# Fitting a nanobody to an MmcQ/YjbR family protein

How does a binder hold a surface where oily side chains lie right beside charged ones? It has to cover the hydrophobic groups without depriving nearby acids and bases of water or a polar partner. That is the problem at this largely helical site on an MmcQ/YjbR family DNA-binding protein from Nocardia neocaledoniensis.

The target sequence: MEVTGEDVRAVVASLAETVEQFAWGMPIFKVAGKLFLTLPEEETSMAVRCPIIDRDELVLAEPAKFWIADHEANNPWVRVRLAALDDREELTAIVTDSWRLAAPRALLEDAGS

The starting binder, a 123-residue nanobody: QVQLVETGGGLVQAGGSLRLSCAASGSIYRLNGIGWFRQAPGKEREFVATIILVPNSAYYADSVKGRFTISRDNGKNMVYLQMHSLKPEDTAIYYCAAVESMVLKLPRFYDYWGQGTQVTVSS

Predicted structure:
């Protein structure tokens, strides 16, 4: 089954302290007030937090799935083509990683205990 | 930093079962997942299974689906790999590994590694 924006929302709903809002003409998602995911382009892709070193390796390894938006070259974000993901488990890993990068440490310690 | 210690390896006859344990300690809040890789003689290290710690979701290599189960002890940093219906082809050193990033199946993205435990399946 092709991964969709509904699947993204399902994963976000399973994560603590998340809120969906609408900004810049698109759905955006925050954890404890910090942006960690956006659904641009009619929800065919998403933008997530990703350290630049990891992002650059991902784009080289799987360019069908990941790319860098022109205005985000020096920012730790990666773009993801939802239809190119293998399954919902891969989606879960990507969304959760971005949530962890944005979440306050106290929240991460509670979730991991 | 995160430390991983495996236990549970050994010798077992084909068709048998083993349970591997991985005790994780340190900065667990940094981790996206904890899982298992294995390396047979003369082969590259290969993905076996990983659990994403939140929301506690499990992922498996095709070769072990239906035979192996990865699980996590609630409130503790223990990850288990229950192996059933073992085959001689499952013979390998099994490594517990932990990942901070979003990539679950490629060993070069895993940040922390245990020392490994030998699993030998005899016919």
């Amino acid at each position: 089954m092709e991964v969709t924006g509904e699947d993204v929302r399902a994963v976000v709903a399973s994560l603590a302290e998340t809120v969906e809002q609408f900004a810049w003409g698109m759905p955006i998602f925050k954890v404890a007030g910090k942006l960690f995911l956006t659904l641009p382009e009619e929800e065919t892709s998403m933008a997530v937090r990703c350290p630049i070193i990891d992002r650059d390796e991902l784009v080289l390894a799987e360019p069908a799935k990941f790319w860098i938006a022109d205005h985000e070259a020096n920012n730790p974000w990666v773009r993801v083509r939802l239809a190119a993901l293998d399954d919902r488990e891969e989606l879960t890993a990507i969304v959760t990683d971005s949530w962890r990068l944005a979440a306050p440490r106290a929240l991460l310690e509670d979730a991991g205990s | 930093q995160v430390q991983l210690v495996e236990t549970g390896g050994g010798l077992v006859q084909a068709g048998g079962s083993l349970r591997l344990s991985c005790a994780a300690s340190g900065s667990i809040y940094r981790l996206n997942g904890i899982g298992w890789f294995r390396q047979a003689p003369g082969k590259e290290r290969e993905f076996v299974a990983t659990i994403i710690l939140v929301p506690n979701s499990a992922y498996y290599a095709d070769s072990v689906k239906g035979r192996f189960t990865i699980s996590r002890d609630n409130g503790k940093n223990m990850v288990y790999l229950q192996m059933h219906s073992l085959k001689p082809e499952d013979t390998a050193i099994y490594y517990c590994a932990a990942v901070e990033s979003m990539v679950l199946k490629l060993p070069r993205f895993y940040d922390y590694w245990g020392q490994g435990t030998q699993v030998t399946v005899s016919s």

Residues are numbered sequentially along each chain, without an antibody numbering scheme. All structures and changes in binding here come from computation, not experiment. Each round makes one or two replacements in the reference, the best design so far.

## 1. M102->N

The binder's M102, in CDR3, nestles among the target's C50, L58, F66, I94 and D97. What happens when M102->N puts an amide there?

Predicted binding is greatly reduced. The variant cannot be placed on the target reliably, so its contacts are unknown. The pocket is mostly hydrophobic, and a short polar side chain probably fills it poorly while paying to shed its water.

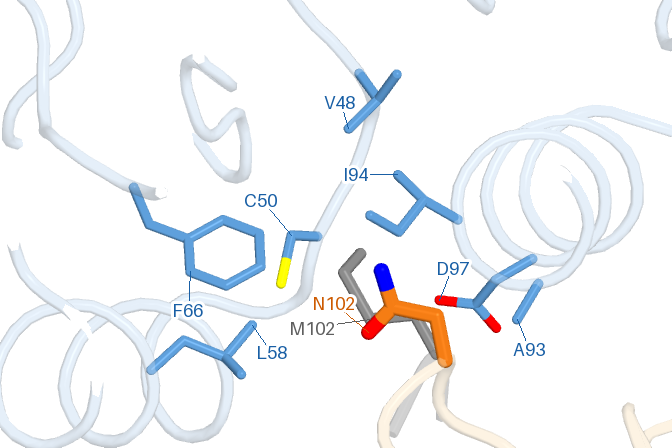
M102->N laid onto the reference pose near the target's C50, L58, F66 and I94, with the old side chain gray, the new one orange and target residues blue. The close-ups each come from a single predicted structure, whose polar contacts are dashed; some don't hold up in repeat predictions, and the text doesn't count them.

## 2. R108->W

Also in CDR3, the binder's R108 just grazes the target's A61. How does R108->W, a ring in place of a charge, compare?

It scores below the reference, and its pose is uncertain. So faint an original contact does not explain the loss.

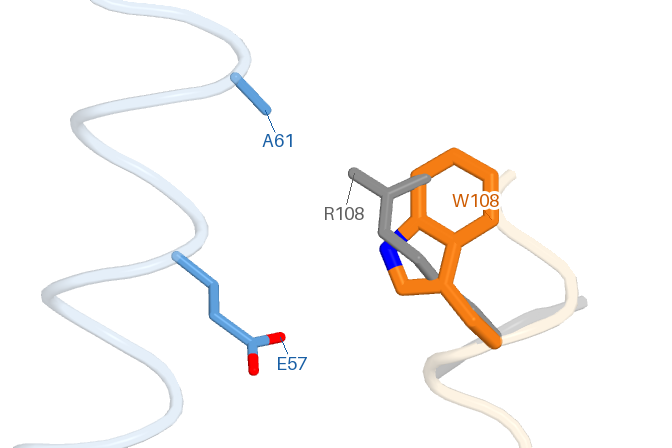
R108->W with the target's E57 and A61.

## 3. N32->A

The binder's N32, in CDR1, hydrogen-bonds to the backbone of the target's A93 and rests against D97 and R100. What does trimming it with N32->A do?

The replacement is predicted to weaken binding sharply, and no dependable pose emerges. Alanine's methyl group cannot form a hydrogen bond, which likely removes an anchor to the target helix.

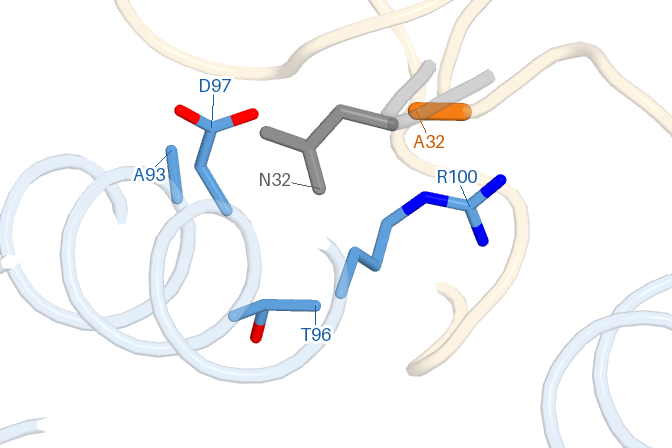
N32->A with the target's A93, T96, D97 and R100.

## 4. Y29->M and R30->Q

In CDR1, the binder's Y29 lies against the target's R105, L108 and E109, and its backbone hydrogen-bonds to R100. The binder's R30 only brushes that same arginine. How do Y29->M and R30->Q fare together?

The pair is far inferior by the score, with an unsettled pose. Tyrosine has more contact to lose, but this round cannot separate the two effects.

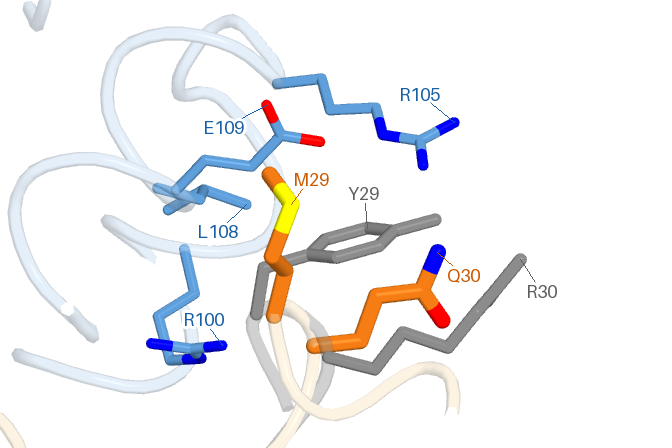
Y29->M and R30->Q laid onto the reference pose, with the target's R100, R105, L108 and E109.

## 5. S57->F

The binder's S57, in CDR2, has no lasting contact with the target. What comes of enlarging it with S57->F?

The variant is predicted to bind worse. The new ring reaches the target's T92, while the binder's P55 leaves T92 for S14. The ring may simply displace a neighbor, though this exchange does not clearly account for the loss.

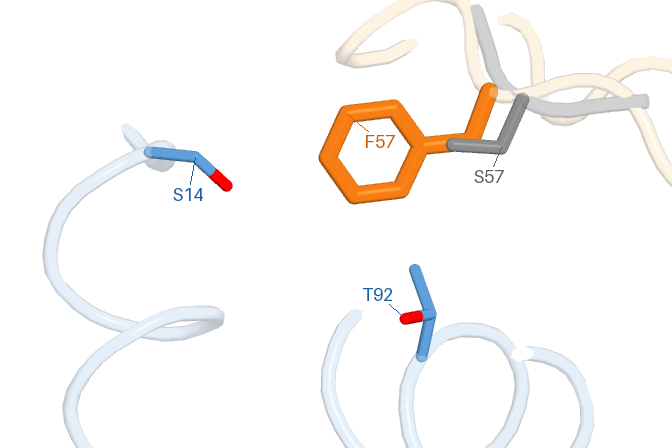
S57->F with the target's S14 and T92.

## 6. R30->H and V54->I

The binder's R30 skims the target's R100. In CDR2, its V54 touches the target's A111 and forms a backbone hydrogen bond to T96. What follows from R30->H with V54->I?

The design scores far below the reference and has no trustworthy pose. Isoleucine's extra carbon might crowd the site, but histidine could also be responsible.

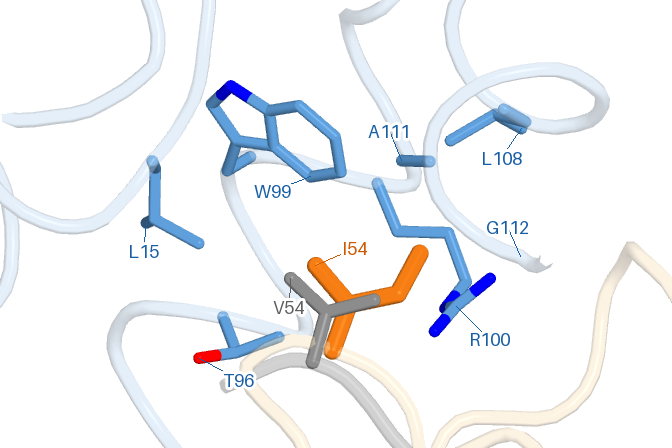
V54->I with the target's L15, T96, W99 and A111.

## 7. E100->A

The binder's E100, in CDR3, makes only glancing contact with the target's D97. Does E100->A make a difference?

Predicted binding is improved, and this design becomes the reference. Alanine has the same marginal contact with D97, so no new grip at this position explains the gain. Removing a negative charge near an aspartate plausibly relieves repulsion.

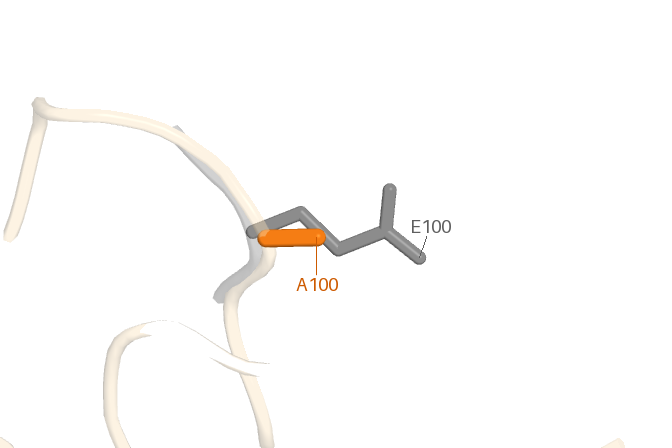
E100->A, with no target residue close enough to be drawn.

## 8. M102->R and R108->K

The binder's M102 still occupies the pocket lined by the target's C50, L58, F66 and I94, next to D97. In the present reference, the binder's R108 forms a salt bridge with the target's E57. What do M102->R and R108->K bring?

Together they are predicted to weaken binding greatly, leaving the pose in doubt. Burying a charge in that pocket is probably costly, in keeping with the asparagine result, but lysine may share the blame.

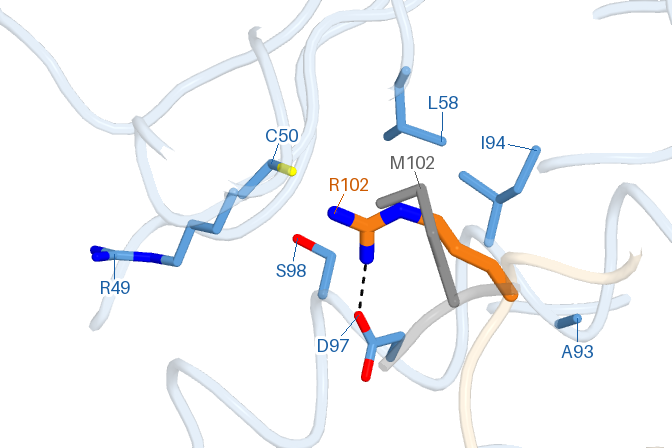
M102->R with the target's C50, L58, I94 and D97.

## 9. Y59->R and S101->N

The binder's Y59, in CDR2, leans on the target's E89, while its S101, in CDR3, lightly touches the target's D54 and D97. How does the design respond to Y59->R and S101->N?

It is superior by the score, and both replacements are carried forward. R59 forms salt bridges with the target's loop residues D86 and D87 and lies against E89 and E90. N101 stays at the fringe of the target's D54, D97 and R100. Charge pairing with the acidic patch is an appealing explanation, although neither replacement is tested alone.

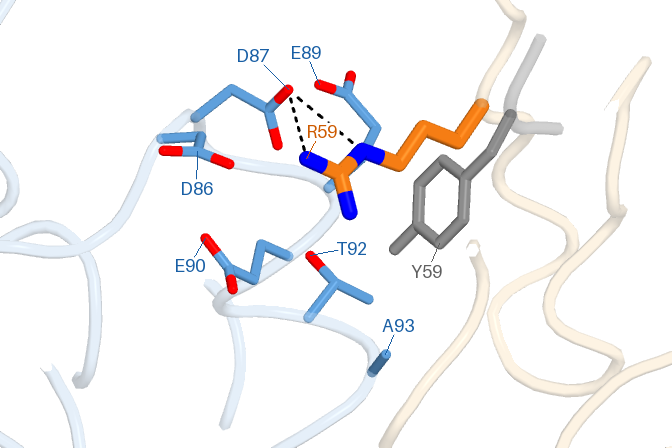
Y59->R with the target's D86, D87, E89 and E90.

## 10. A100->Q

The binder's A100 now sits just within reach of the target's D97 and R100. What if A100->Q restores glutamate's length without its charge?

Predicted binding is essentially unchanged, so alanine stays. Glutamine only grazes D97. Since small and long neutral residues do about equally well, glutamate's drawback is more likely its charge than its size.

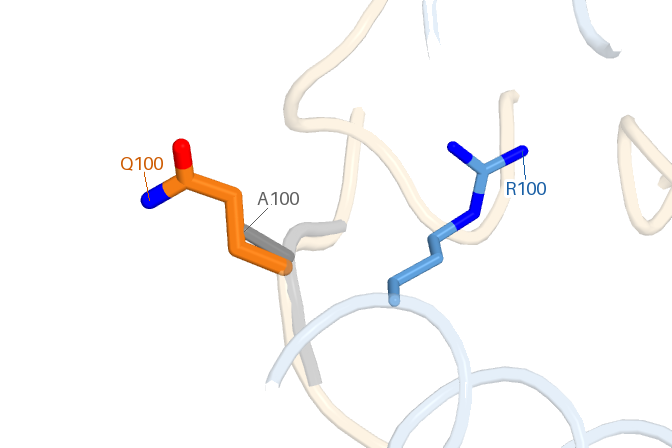
A100->Q with the target's R100.

## 11. Y29->L

The binder's Y29 continues to cover the target's R105, L108 and E109. How does the aliphatic side chain of Y29->L compare?

This variant scores far below the reference, and its placement is unreliable. With only one residue changed, the loss belongs to position 29. Hydrophobicity alone seems insufficient where a broad ring with a polar tip can meet both oily and charged groups.

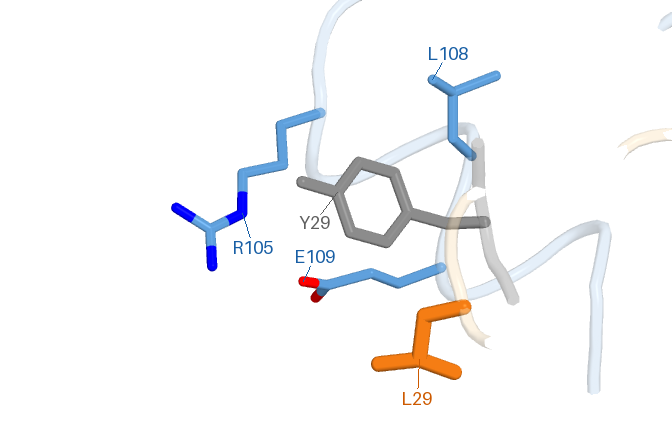
Y29->L with the target's R105, L108 and E109.

## 12. Y29->K

The same binder tyrosine faces an acid, the target's E109, as well as R105 and L108. What does the positive charge of Y29->K do here?

It is predicted to bind much worse, with no clear pose. Lysine could in principle pair with E109, but it would also approach R105. Like leucine, it lacks the flat ring, which may be the common cause.

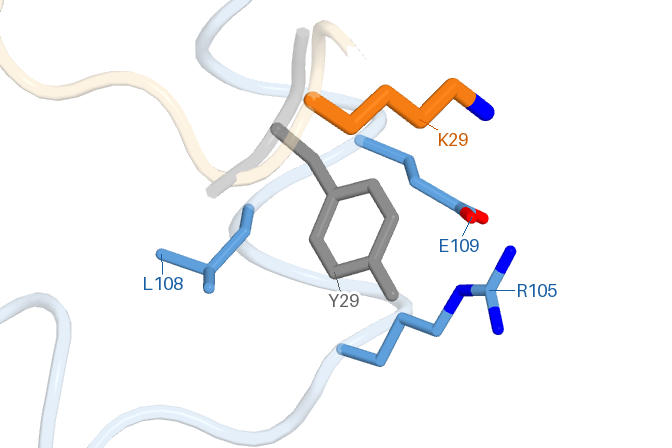
Y29->K laid onto the reference pose, with the target's R105, L108 and E109.

## 13. Y29->L and V54->I

The binder's Y29 meets the target's R105, L108 and E109. Its V54 touches the target's W99 and A111 and keeps the backbone hydrogen bond to T96. What results from combining Y29->L with V54->I?

Predicted binding falls steeply, and the pose is unresolved. Y29->L causes a large loss by itself, so we learn only that isoleucine does not rescue it.

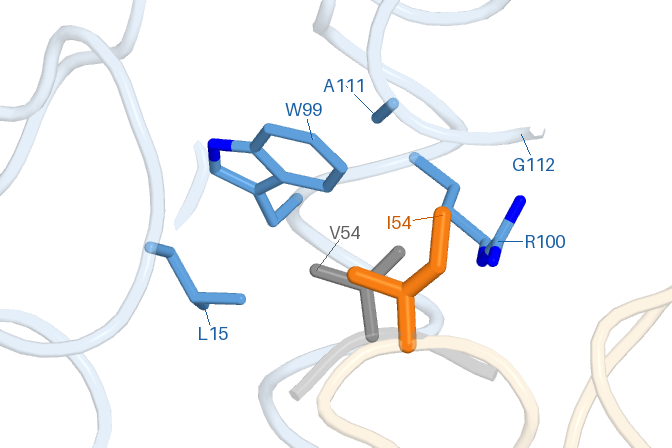
V54->I with the target's L15, W99, R100 and A111.

## 14. A58->I

In CDR2, the binder's A58 hardly reaches the target's E89. What is the effect of adding bulk with A58->I?

The variant is far inferior by the score and cannot be positioned with confidence. Target contacts do not explain this. The branched side chain may disturb the nanobody's own shape.

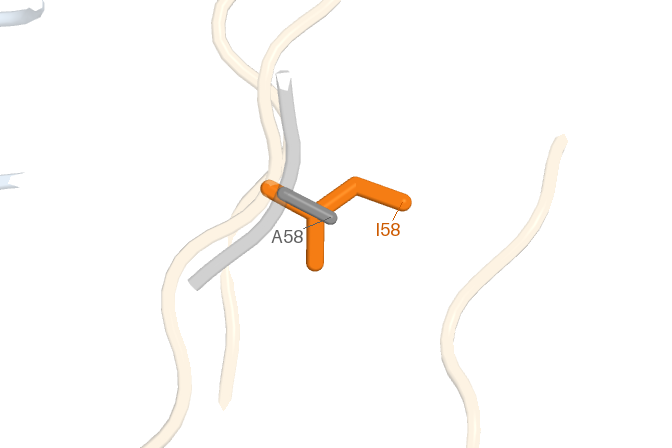
A58->I, with no target residue near enough to be drawn.

## 15. Y29->N and I52->T

The binder's I52, in CDR2, rests on the target's T92, A93 and T96, while its Y29 spans the target's R105, L108 and E109. How do the smaller, polar residues of Y29->N and I52->T perform?

They score far below the reference, with no reliable pose. Both reduce the nonpolar surface offered to the target. Because other replacements of Y29 are so costly alone, threonine's share remains unknown.

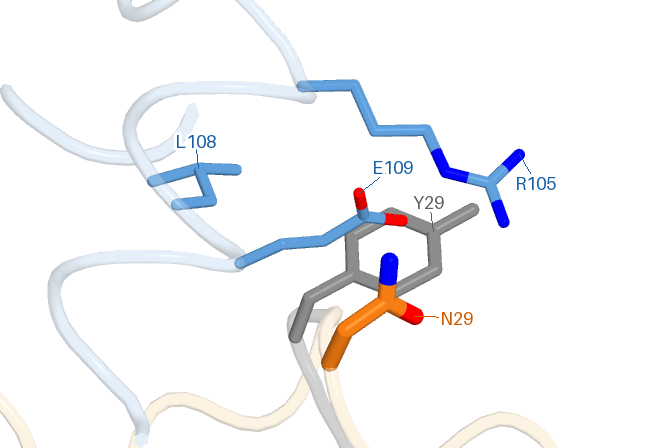
Y29->N laid onto the reference pose, with the target's R105, L108 and E109.

## 16. P55->L

The binder's P55, in CDR2, touches the target's S14 and T92. What happens when P55->L exchanges its rigid ring for a longer side chain?

The replacement is predicted to strengthen binding and joins the reference. L55 fits against the target's S14, L15 and T96. The binder's V54 gains contact with L15 but loses its backbone hydrogen bond to T96. Meanwhile, the binder's Y29 and N32 gain hydrogen bonds to the target's R105 and T96, respectively. Better hydrophobic coverage and a small resettling of the loops may both contribute.

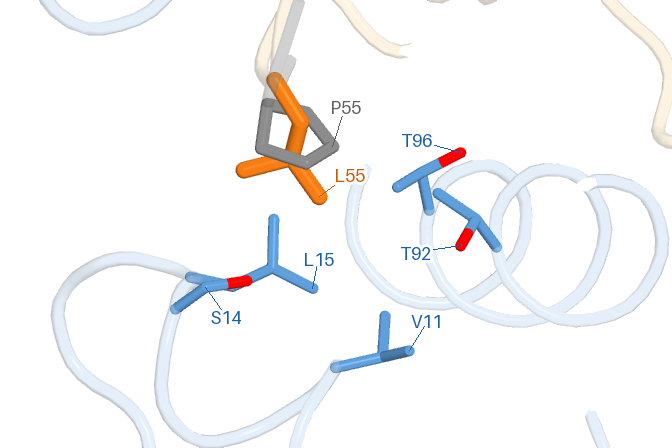
P55->L with the target's V11, S14, L15, T92 and T96.

## 17. N32->W

The binder's N32 now hydrogen-bonds to the target's T96 and the backbone of A93, and lies against D97. How does the large ring of N32->W fare?

Predicted binding is greatly reduced, and the pose is indeterminate. Both a smaller and a larger residue do poorly here, suggesting that the site needs asparagine's compact hydrogen-bonding group.

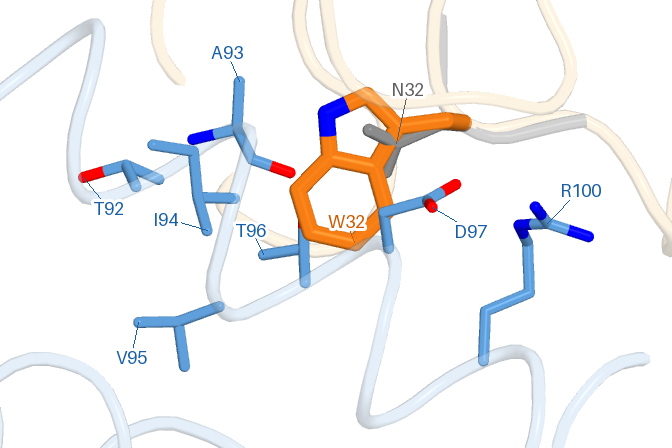
N32->W laid onto the reference pose, with the target's A93, T96, D97 and R100.

## The resulting design

The overall best is the design from round 16, carrying P55->L, Y59->R, E100->A and S101->N. It scores far above the starting nanobody, and its interface is predicted with confidence.

Its sequence: QVQLVETGGGLVQAGGSLRLSCAASGSIYRLNGIGWFRQAPGKEREFVATIILVLNSARYADSVKGRFTISRDNGKNMVYLQMHSLKPEDTAIYYCAAVANMVLKLPRFYDYWGQGTQVTVSS

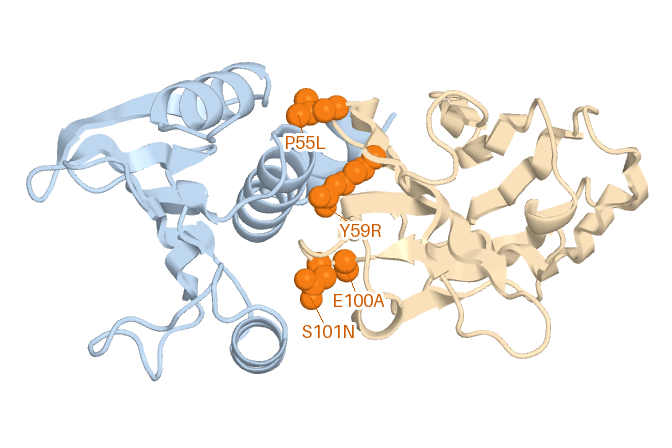
The whole final complex, with the target pale blue, the binder pale orange and the side chains that differ from the start as orange spheres.

## What this target wants

The predictions favor a binder with three anchors. M102 supplies a flexible hydrophobic side chain to the target's pocket of C50, L58, F66, V78 and I94. N32 supplies a compact amide to the target's A93 backbone and T96. Y29 lays its ring across the target's R105, L108 and E109 and hydrogen-bonds to R105.

Around these, the predictions favor leucine at binder position 55, beside the target's L15, and a neutral residue at binder position 100, near the target's D97. They also favor the pair R59 and N101. In the final model, the arginine forms salt bridges with the target's D86, D87 and E90, and the asparagine's backbone hydrogen-bonds to D97. The binder's I52, V54, V103, L104 and F109 add nonpolar contact, though their individual worth is not established.

The predictions advise against polar or charged residues in the methionine pocket, an acid at binder position 100, and giving up either Y29's ring or N32's amide. They also discourage the bulky hydrophobic residues tried at binder positions 57, 58 and 108, where having little contact with the target does not make a position free to change.